# Reading an Antibody Interface on a Sphingomonadaceae Thioesterase

An arginine stands on a loop of this target, gripped by two acidic side chains from the antibody's heavy chain. The target is a thioesterase from Sphingomonadaceae, and the sequence shown may be one domain of it. The binder is an antibody Fv. Structures and shifts in binding alike were computed, never measured.

Target sequence: MAKPDPALLDPARYPFSCTIETRFSDLDVNMHINHVALAGMVEDGRVRFHQKIGYSDLLVNQSSMVANLQVDFLGEGQYPAAIAVHSAVGEVGRTSHRIINLVTQDGRLIALAQTTIVAVGPDGPSPLPDRFRQAIPQWMLRA

Starting antibody: VH: QVQLQQWGAGLLKPSETLSLTCGVYGESFGGKPWSWVRQPPGKRLEWIGEIIHLGFTDYHPSLKSRVTISLDMSKNQFSLNLTSVTAADTAVYFCARAGDLVNQYFAPWGQGTLVTVSS VL: DIQMTQSPSFVSASVGDRVTITCRASQGIDNKLAWYQQKPGKAPKLVIYAASKLQSGVPSRFSGSGSGTEFTLTISSLQPEDFATYYCQHFYSSLSFGQGTKLEIK

Predicted complex (target, then binder):
């Protein structure tokens, strides 16, 4: 449908990156990384990003729930080269925040993903704490 | 395109339960908060609460003990129950859709239902 | 909690006038602010979201500005259909509305 904002397609704007090794078992019949495997790599990169920012420690008596994952497939992933998952915080709402992941391989654009994560307290979704809001600016997309 | 239409009883006695339903047309429930907002006569809008897909709810603290918002996925409807009403609960009640899970601006809105709690 | 205070409480203006309405938050809310128009007996209608973005179908004479704690809604050339009550709303860490500004015909 709509094309992604070009500003989201620049790896240099992402404050965190990690590398994920590809596996032959993740290939489809055309010898490209299948889309289910690619979504799993996005999740892995997002989890590493949350670990880097100390996300669990920023919450107050809350856990997390992934409420939405949207993936735009921009190019084909290949084996055996590793992929890079670039991560940033996008929008921050009242009880939820969005993580943006840009996936590249050897400088090529592979995918753009957005994940919406809801903070969940004892009685259901609850507001993100001030300490989360204070820590997050350094992890948002760079200008 | 997305339209909200609401219904329910508009005249209640103290201690009764307010029950309103909002029908959602032109969109399924996925990915967005669905909310109830009320407006007492001549006063500001007051957010009551929301429900997101999978049935998770969040309520205004002042109403939390009396309010229940529910989804009916098969009918594409969501509802508001407010127990133990008093005259202070007299208001026009609106259902509304938030823009998405992180951006909680409301469009569209239902047509509104005046609920009067008699003295 | 974050309190939203609108000023003025009412504006008396003529068709063609430029009107500015202010909403102030008791603490910073970034750009997490929306503006609504409400006519008597009707539901509110979203005019501006993200402090400054025009909602689809809203005339370009409406504009929003501000960030942090102070926000404005401007109508550059008032039309007859613009006479209504206007509310701001934030959703930063809680969700609440301003008390409203009534725009009346002079």
């Amino acid at each position: 449908m709509a094309k992604p904002d070009p500003a989201l397609l620049d790896p240099a704007r992402y404050p965190f990156s990690c590398t994920i090794e590809t596996r032959f078992s993740d290939l489809d019949v055309n010898m490209h990384i299948n889309h289910v495997a690619l979504a799993g790599m996005v999740e892995d990169g997002r989890v590493r990003f949350h670990q880097k920012i100390g996300y669990s420690d920023l919450l107050v008596n809350q856990s997390s729930m992934v409420a939405n994952l949207q993936v735009d497939f921009l190019g084909e992933g290949q084996y055996p080269a590793a992929i890079a998952v670039h991560s940033a915080v996008g929008e921050v709402g009242r009880t939820s925040h969005r993580i943006i992941n840009l996936v590249t391989q050897d400088g090529r654009l592979i995918a753009l993903a957005q994940t919406t994560i809801v903070a969940v307290g004892p009685d259901g979704p609850s507001p993100l704490p001030d300490r989360f809001r204070q820590a997050i600016p350094q992890w948002m997309l760079r200008a | 395109q997305v339209q909200l239409q609401q219904w329910g009883a508009g005249l209640l006695k103290p201690s009764e339960t307010l029950s309103l339903t909002c029908g959602v047309y032109g969109e399924s429930f996925g990915g967005k908060p669905w909310s109830w907002v009320r407006q007492p006569p001549g006063k500001r809008l007051e957010w009551i609460g929301e429900i997101i897909h999978l049935g998770f709810t969040d309520y205004h603290p002042s109403l939390k003990s009396r309010v229940t918002i529910s989804l009916d996925m098969s009918k594409n409807q969501f509802s508001l129950n407010l127990t133990s009403v008093t005259a202070a609960d007299t208001a026009v009640y609106f259902c509304a859709r938030a823009g998405d899970l992180v951006n909680q601006y409301f469009a569209p809105w239902g047509q509104g239902t005046l609920v009067t709690v008699s003295s | 909690d974050i309190q939203m205070t609108q000023s003025p409480s009412f504006v008396s203006a003529s068709v063609g006038d430029r009107v500015t309405i202010t909403c102030r938050a008791s603490q910073g809310i970034d750009n997490k602010l929306a503006w609504y128009q409400q006519k008597p007996g009707k539901a509110p209608k979203l005019v501006i979201y993200a402090a400054s973005k025009l909602q689809s179908g809203v005339p370009s004479r409406f504009s929003g500005s501000g960030s942090g704690t102070e926000f404005t809604l401007t109508i550059s050339s008032l039309q007859p259909e613009d006479f209504a009550t206007y509310y701001c709303q934030h959703f930063y860490s809680s969700l609440s509305f301003g008390q409203g500004t009534k725009l009346e015909i002079k």

That arginine is R94. Binder residues carry the prefix H: (heavy chain) or L: (light chain); residues without a prefix belong to the target. Numbering runs sequentially along each chain, not by an antibody scheme.

In the starting design, H:E50 and H:D58 formed salt bridges with R94, and H:D100 formed one with R98. H:K64 paired with D123, and L:K32 with E91. This design was the first baseline. Each variant was compared with the baseline of the moment and replaced it only if predicted to be better.

## 1. H:L54->D/H:D58->E/L:S94->R

The first two substitutions sat in CDR-H2, the third in CDR-L3. H:L54 packed against M65, H:D58 held R94 through a salt bridge, and L:S94 made only slight contact with R94.

The variant was predicted to destabilize the complex strongly, and the baseline stood. The new side chains could not be placed reliably. One plausible contributor was the arginine at L:94, a positive charge added near the target's own R94.

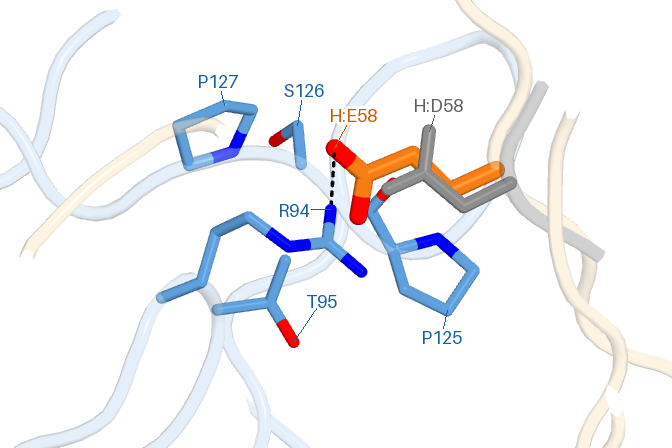
H:D58->E near R94, T95, P125, S126 and P127, with the old side chain gray, the new one orange and the target blue. In every panel, a dashed line is a polar contact in that particular model; the discussion ignores those that don't recur across predictions.

## 2. H:D100->Y/L:S94->Y

H:D100, in CDR-H3, formed a salt bridge with R98. L:S94 again touched R94 only lightly.

In silico, this variant underperformed the baseline by a wide margin and was dropped. Its new contacts were not modelled with confidence. Tyrosine is normally uncharged, so losing the acidic partner of R98 may have contributed.

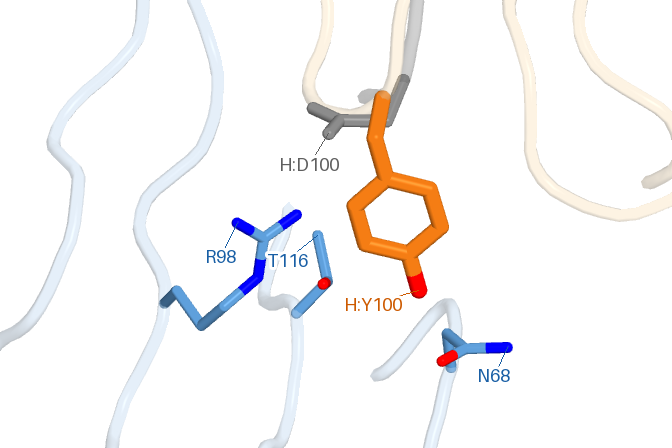
H:D100->Y, laid onto the earlier design's pose, near N68, R98 and T116.

## 3. H:I52->V/H:D58->H/L:S93->R

H:I52, in CDR-H2, brushed M65, while H:D58 formed its salt bridge with R94. L:S93, in CDR-L3, lay lightly against R94, P127 and R133.

The result was a clear predicted loss, so the baseline did not change. No dependable picture of the new contacts emerged. Histidine lacks aspartate's negative charge, which probably weakened the hold on R94, though the three substitutions cannot be separated.

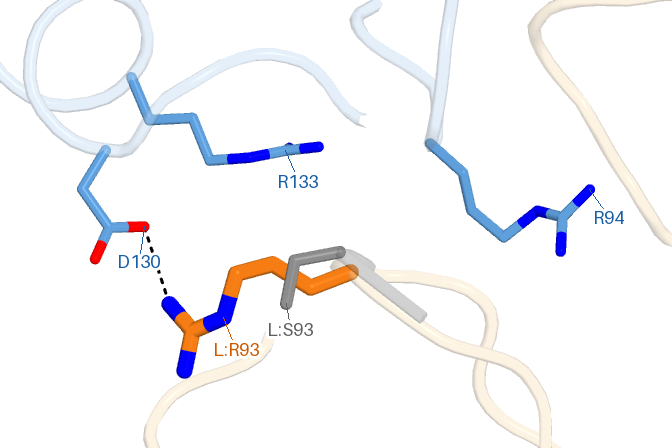
L:S93->R near R94, D130 and R133.

## 4. H:E50->P/H:L101->I

H:E50, in CDR-H2, was the other acid paired with R94. H:L101, in CDR-H3, hydrogen-bonded to S96 through its backbone and packed against T116.

This pair was predicted to destabilize the complex severely, leaving the baseline in place. The altered contacts remained uncertain. Proline has no charge to offer R94, a likely part of the problem; the share due to isoleucine is unknown.

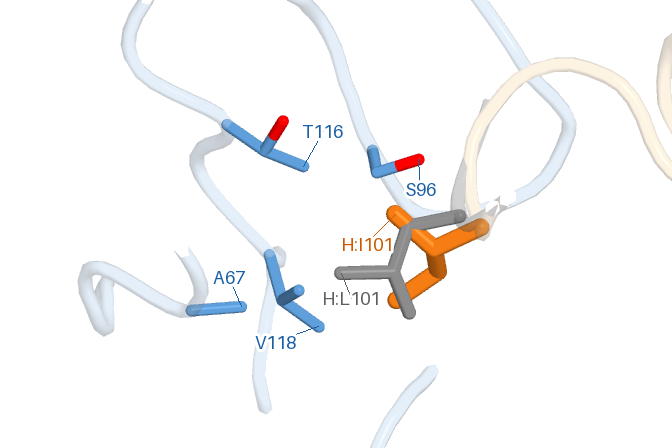
H:L101->I near A67, S96, T116 and V118.

## 5. H:V102->A/L:S93->R

H:V102, in CDR-H3, packed against E91, S96 and H97. L:S93 had its light contacts with R94, P127 and R133.

The variant underperformed in silico, clearly though not drastically, and was not carried forward. Again, the new side chains had no trustworthy placement. Alanine offers less nonpolar surface than valine, which may have cost packing, but the added arginine at L:93 is an equally open explanation.

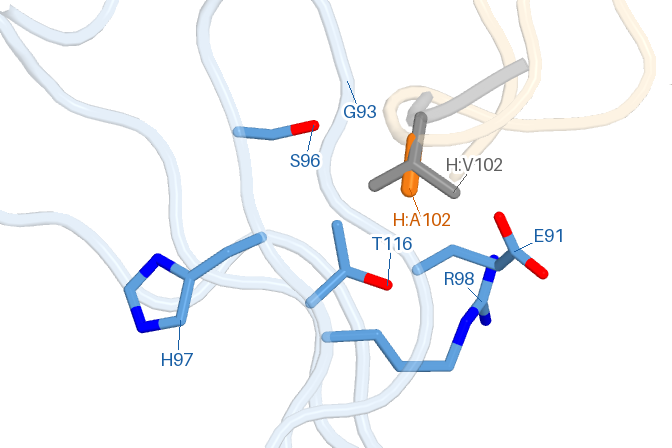
H:V102->A near E91, G93, S96, H97, R98 and T116.

## 6. H:F56->L/L:S93->T

H:F56, in CDR-H2, packed against M65 and P125. L:S93 made its slight contacts with R94, P127 and R133.

This variant was predicted to stabilize the complex and became the new baseline. H:L56 kept the packing on both M65 and P125, and L:T93 now packed against R133. Threonine's additional methyl group may have helped there, but the two substitutions were never tested apart.

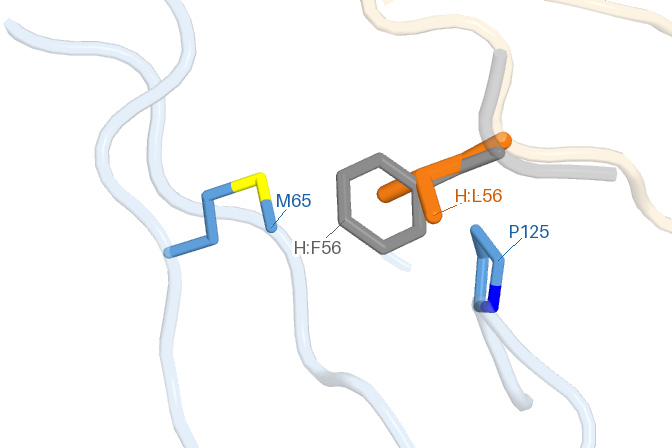
H:F56->L near M65 and P125.

## 7. L:S94->D/L:L95->D

Both residues sat side by side in CDR-L3, and each touched R94 only lightly.

A large predicted loss followed, and the baseline held. The new contacts were not resolved. Acids beside an arginine might look promising, so charge attraction alone does not account for this result; replacing nonpolar leucine with a charged residue may have been costly.

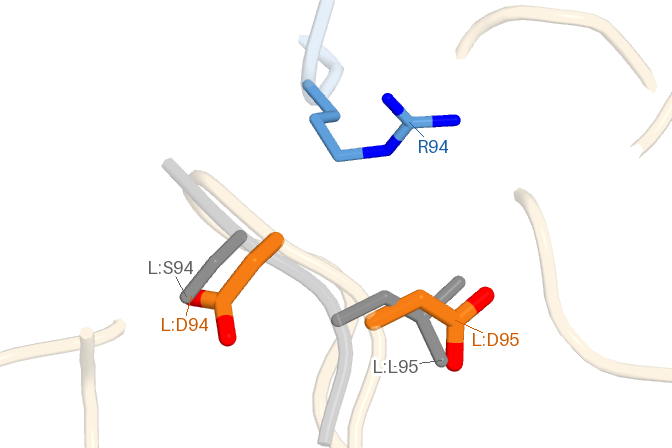
L:S94->D/L:L95->D near R94.

## 8. H:T57->Y/L:Y92->E

H:T57, in CDR-H2, grazed D123, G124 and P125. L:Y92, in CDR-L3, gave R133 both a hydrogen bond from its backbone and packing from its ring.

The complex was predicted to be strongly destabilized, and the variant was set aside. How the new residues sat was unclear. Glutamate carries the charge opposite to R133's, yet it lacks tyrosine's aromatic surface, which may have mattered more.

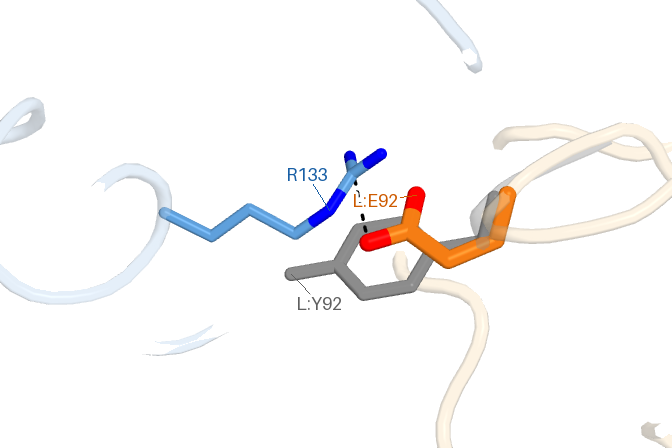
L:Y92->E near R133.

## 9. H:N103->W/L:S94->R

H:N103, in CDR-H3, lightly touched E91 and R98, and L:S94 did the same with R94.

This variant fell far short of the baseline in silico, so nothing was carried forward. Its contacts could not be modelled reliably. Tryptophan is much larger than asparagine and may have been hard to accommodate, although the arginine at L:94 confounds that reading.

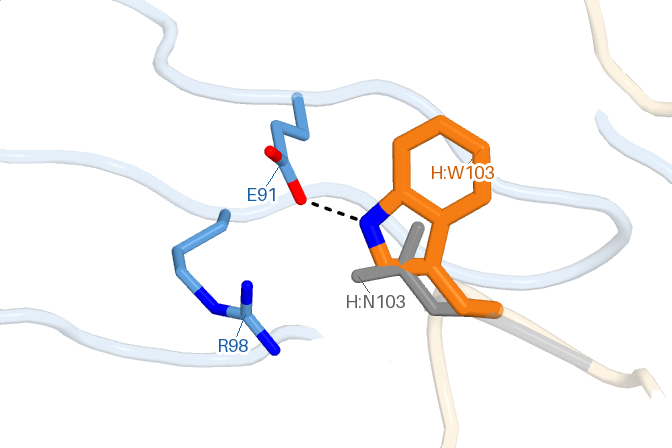
H:N103->W near E91 and R98.

## 10. H:T57->L/L:S94->E/L:L95->Y

H:T57 skimmed D123, G124 and P125, while L:S94 and L:L95 both lay lightly against R94.

The outcome was a plain predicted loss, and the baseline stayed. H:L57 and L:E94 touched their old neighbors no more firmly, but L:Y95 packed against R94. H:D58 gained packing on P125, and the side chain of H:Q104 switched from its earlier hydrogen bond with R94 to one with that residue's backbone. Meanwhile, H:L54 lost M65 and L:T93 lost R133. That lost packing may have outweighed the gains.

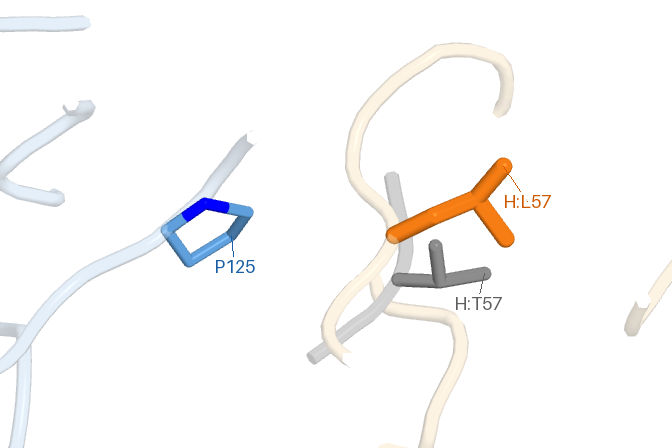
H:T57->L near P125.

## 11. H:L56->D/L:Y92->W/L:L95->I

H:L56 packed against M65 and P125. L:Y92 held R133 by backbone hydrogen bond and ring packing, and L:L95 touched R94 lightly.

The variant was predicted to destabilize the complex, a clear setback that left the baseline unchanged. H:D56 kept P125 but lost M65. L:W92 preserved both kinds of contact with R133, and L:I95 packed against R94. Charged aspartate is a poor match for nonpolar M65, the likeliest weak point.

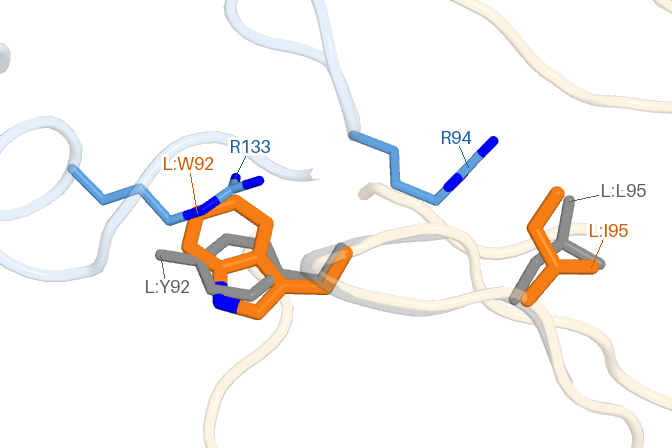
L:Y92->W/L:L95->I near R94 and R133.

## 12. H:E50->Y/L:T93->A

H:E50 formed its salt bridge with R94, and L:T93 packed against R133.

In silico, the variant greatly underperformed the baseline, which remained in use. The replacement contacts were not defined with confidence. As with proline earlier, tyrosine at H:50 removed an acid facing R94, a probable contributor, while alanine's smaller side chain at L:93 may also have played a part.

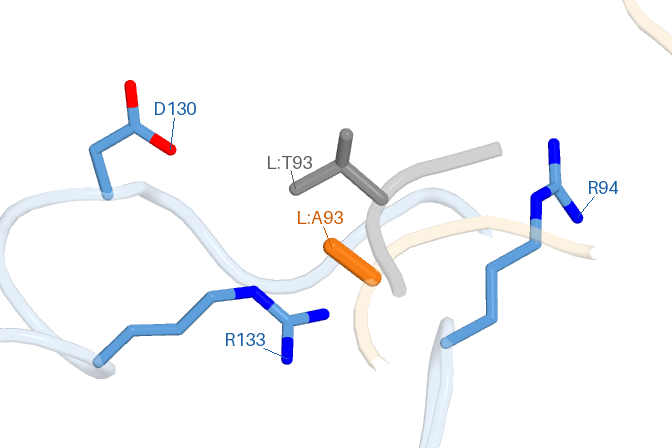
L:T93->A near R94, D130 and R133.

## 13. L:F91->W/L:L95->I

Both substitutions lay in CDR-L3. L:F91 touched G93 and R94 lightly, and L:L95 touched R94 lightly.

This variant outperformed the baseline in silico and replaced it. L:I95 packed against R94, as did H:Q104, while L:W91 kept only a slight contact with R94. The extra packing around R94 may explain the gain. L:L95->I had also appeared in a losing combination, so its own effect remained unproven.

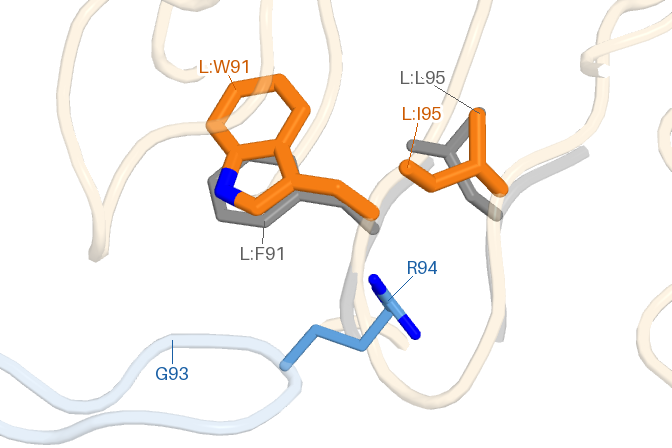
L:F91->W/L:L95->I near G93 and R94.

## 14. H:N103->G/H:Q104->E/L:D30->S

In CDR-H3, H:N103 hydrogen-bonded to E91, and H:Q104 both hydrogen-bonded to R94 and packed against it. L:D30, in CDR-L1, had no steady contact with the target.

A further predicted gain made this variant the new baseline. H:E104 packed against R94 and formed a salt bridge with it. H:G103 and L:S30 had no steady target contact, and the backbone hydrogen bond from H:L101 to S96 disappeared. The new pairing of opposite charges may have more than repaid those losses, though three substitutions changed together.

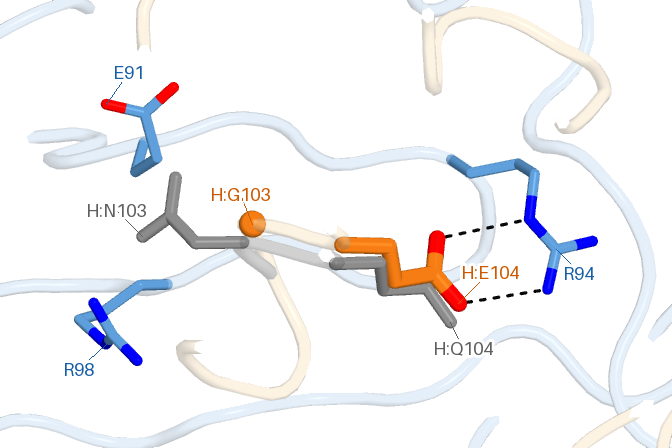
H:Q104->E/H:N103->G near E91, R94 and R98.

## 15. L:Y92->T/L:S94->R

L:Y92 held R133 through its backbone hydrogen bond and its packing, and L:S94 brushed R94.

The variant was predicted to weaken the complex, and the baseline was retained. L:T92 kept the backbone hydrogen bond but lost the packing, and L:R94 made only slight contact with the target's R94. New packing of H:W47 on R94 and H:D58 on P125 did not compensate. Threonine's smaller, nonaromatic side chain probably covered R133 less well.

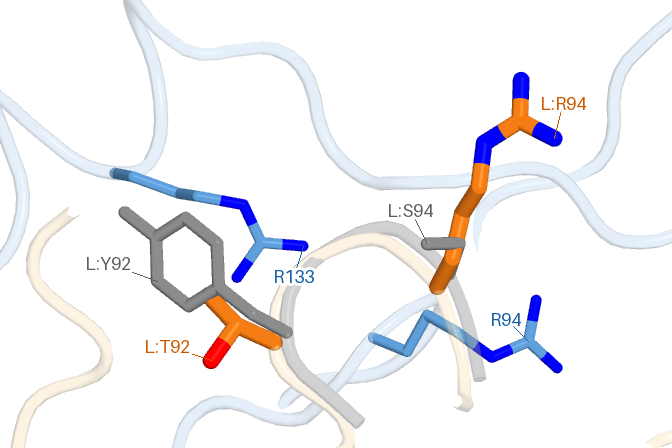
L:Y92->T/L:S94->R near R94 and R133.

## The design that emerged

The overall best was the variant from section 14, predicted to bind far better than the starting antibody.

Final antibody: VH: QVQLQQWGAGLLKPSETLSLTCGVYGESFGGKPWSWVRQPPGKRLEWIGEIIHLGLTDYHPSLKSRVTISLDMSKNQFSLNLTSVTAADTAVYFCARAGDLVGEYFAPWGQGTLVTVSS VL: DIQMTQSPSFVSASVGDRVTITCRASQGISNKLAWYQQKPGKAPKLVIYAASKLQSGVPSRFSGSGSGTEFTLTISSLQPEDFATYYCQHWYTSISFGQGTKLEIK

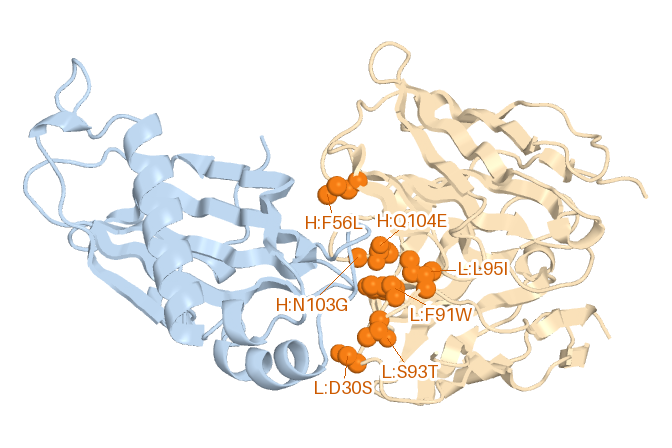
The whole final complex, with the target pale blue, the binder pale orange and the side chains that differ from the start shown as orange spheres.

## What this target wants from a binder

The predictions favor surrounding R94 with acids. In the final model, H:E50, H:D58 and H:E104 all form salt bridges with it. Both uncharged replacements at H:50 came with large predicted losses. Even the acid-for-acid swap at H:58 appeared in a losing variant, so aspartate is the safer choice there. H:D100 plays the matching role for R98. H:K64 and L:K32 supply positive charge to D123 and E91, but neither was varied.

Nonpolar side chains suit the neighboring surface: leucine at H:54 and H:56 against M65, leucine at H:101 against T116, and valine at H:102 along E91, S96, H97 and R98. Aspartate at H:54 or H:56 is best avoided.

On the light chain, tyrosine at L:92 is favored for packing on R133, and threonine at L:93 looks preferable to arginine or alanine. Isoleucine at L:95 can pack on R94, but it appeared in both a winning and a losing variant. Serine at L:94 is worth keeping, since basic, acidic and tyrosine replacements all featured in losing variants. At H:103, glycine was tolerated, while tryptophan accompanied a large loss.

Most of these substitutions were tested in combination, so the lessons about single positions remain provisional.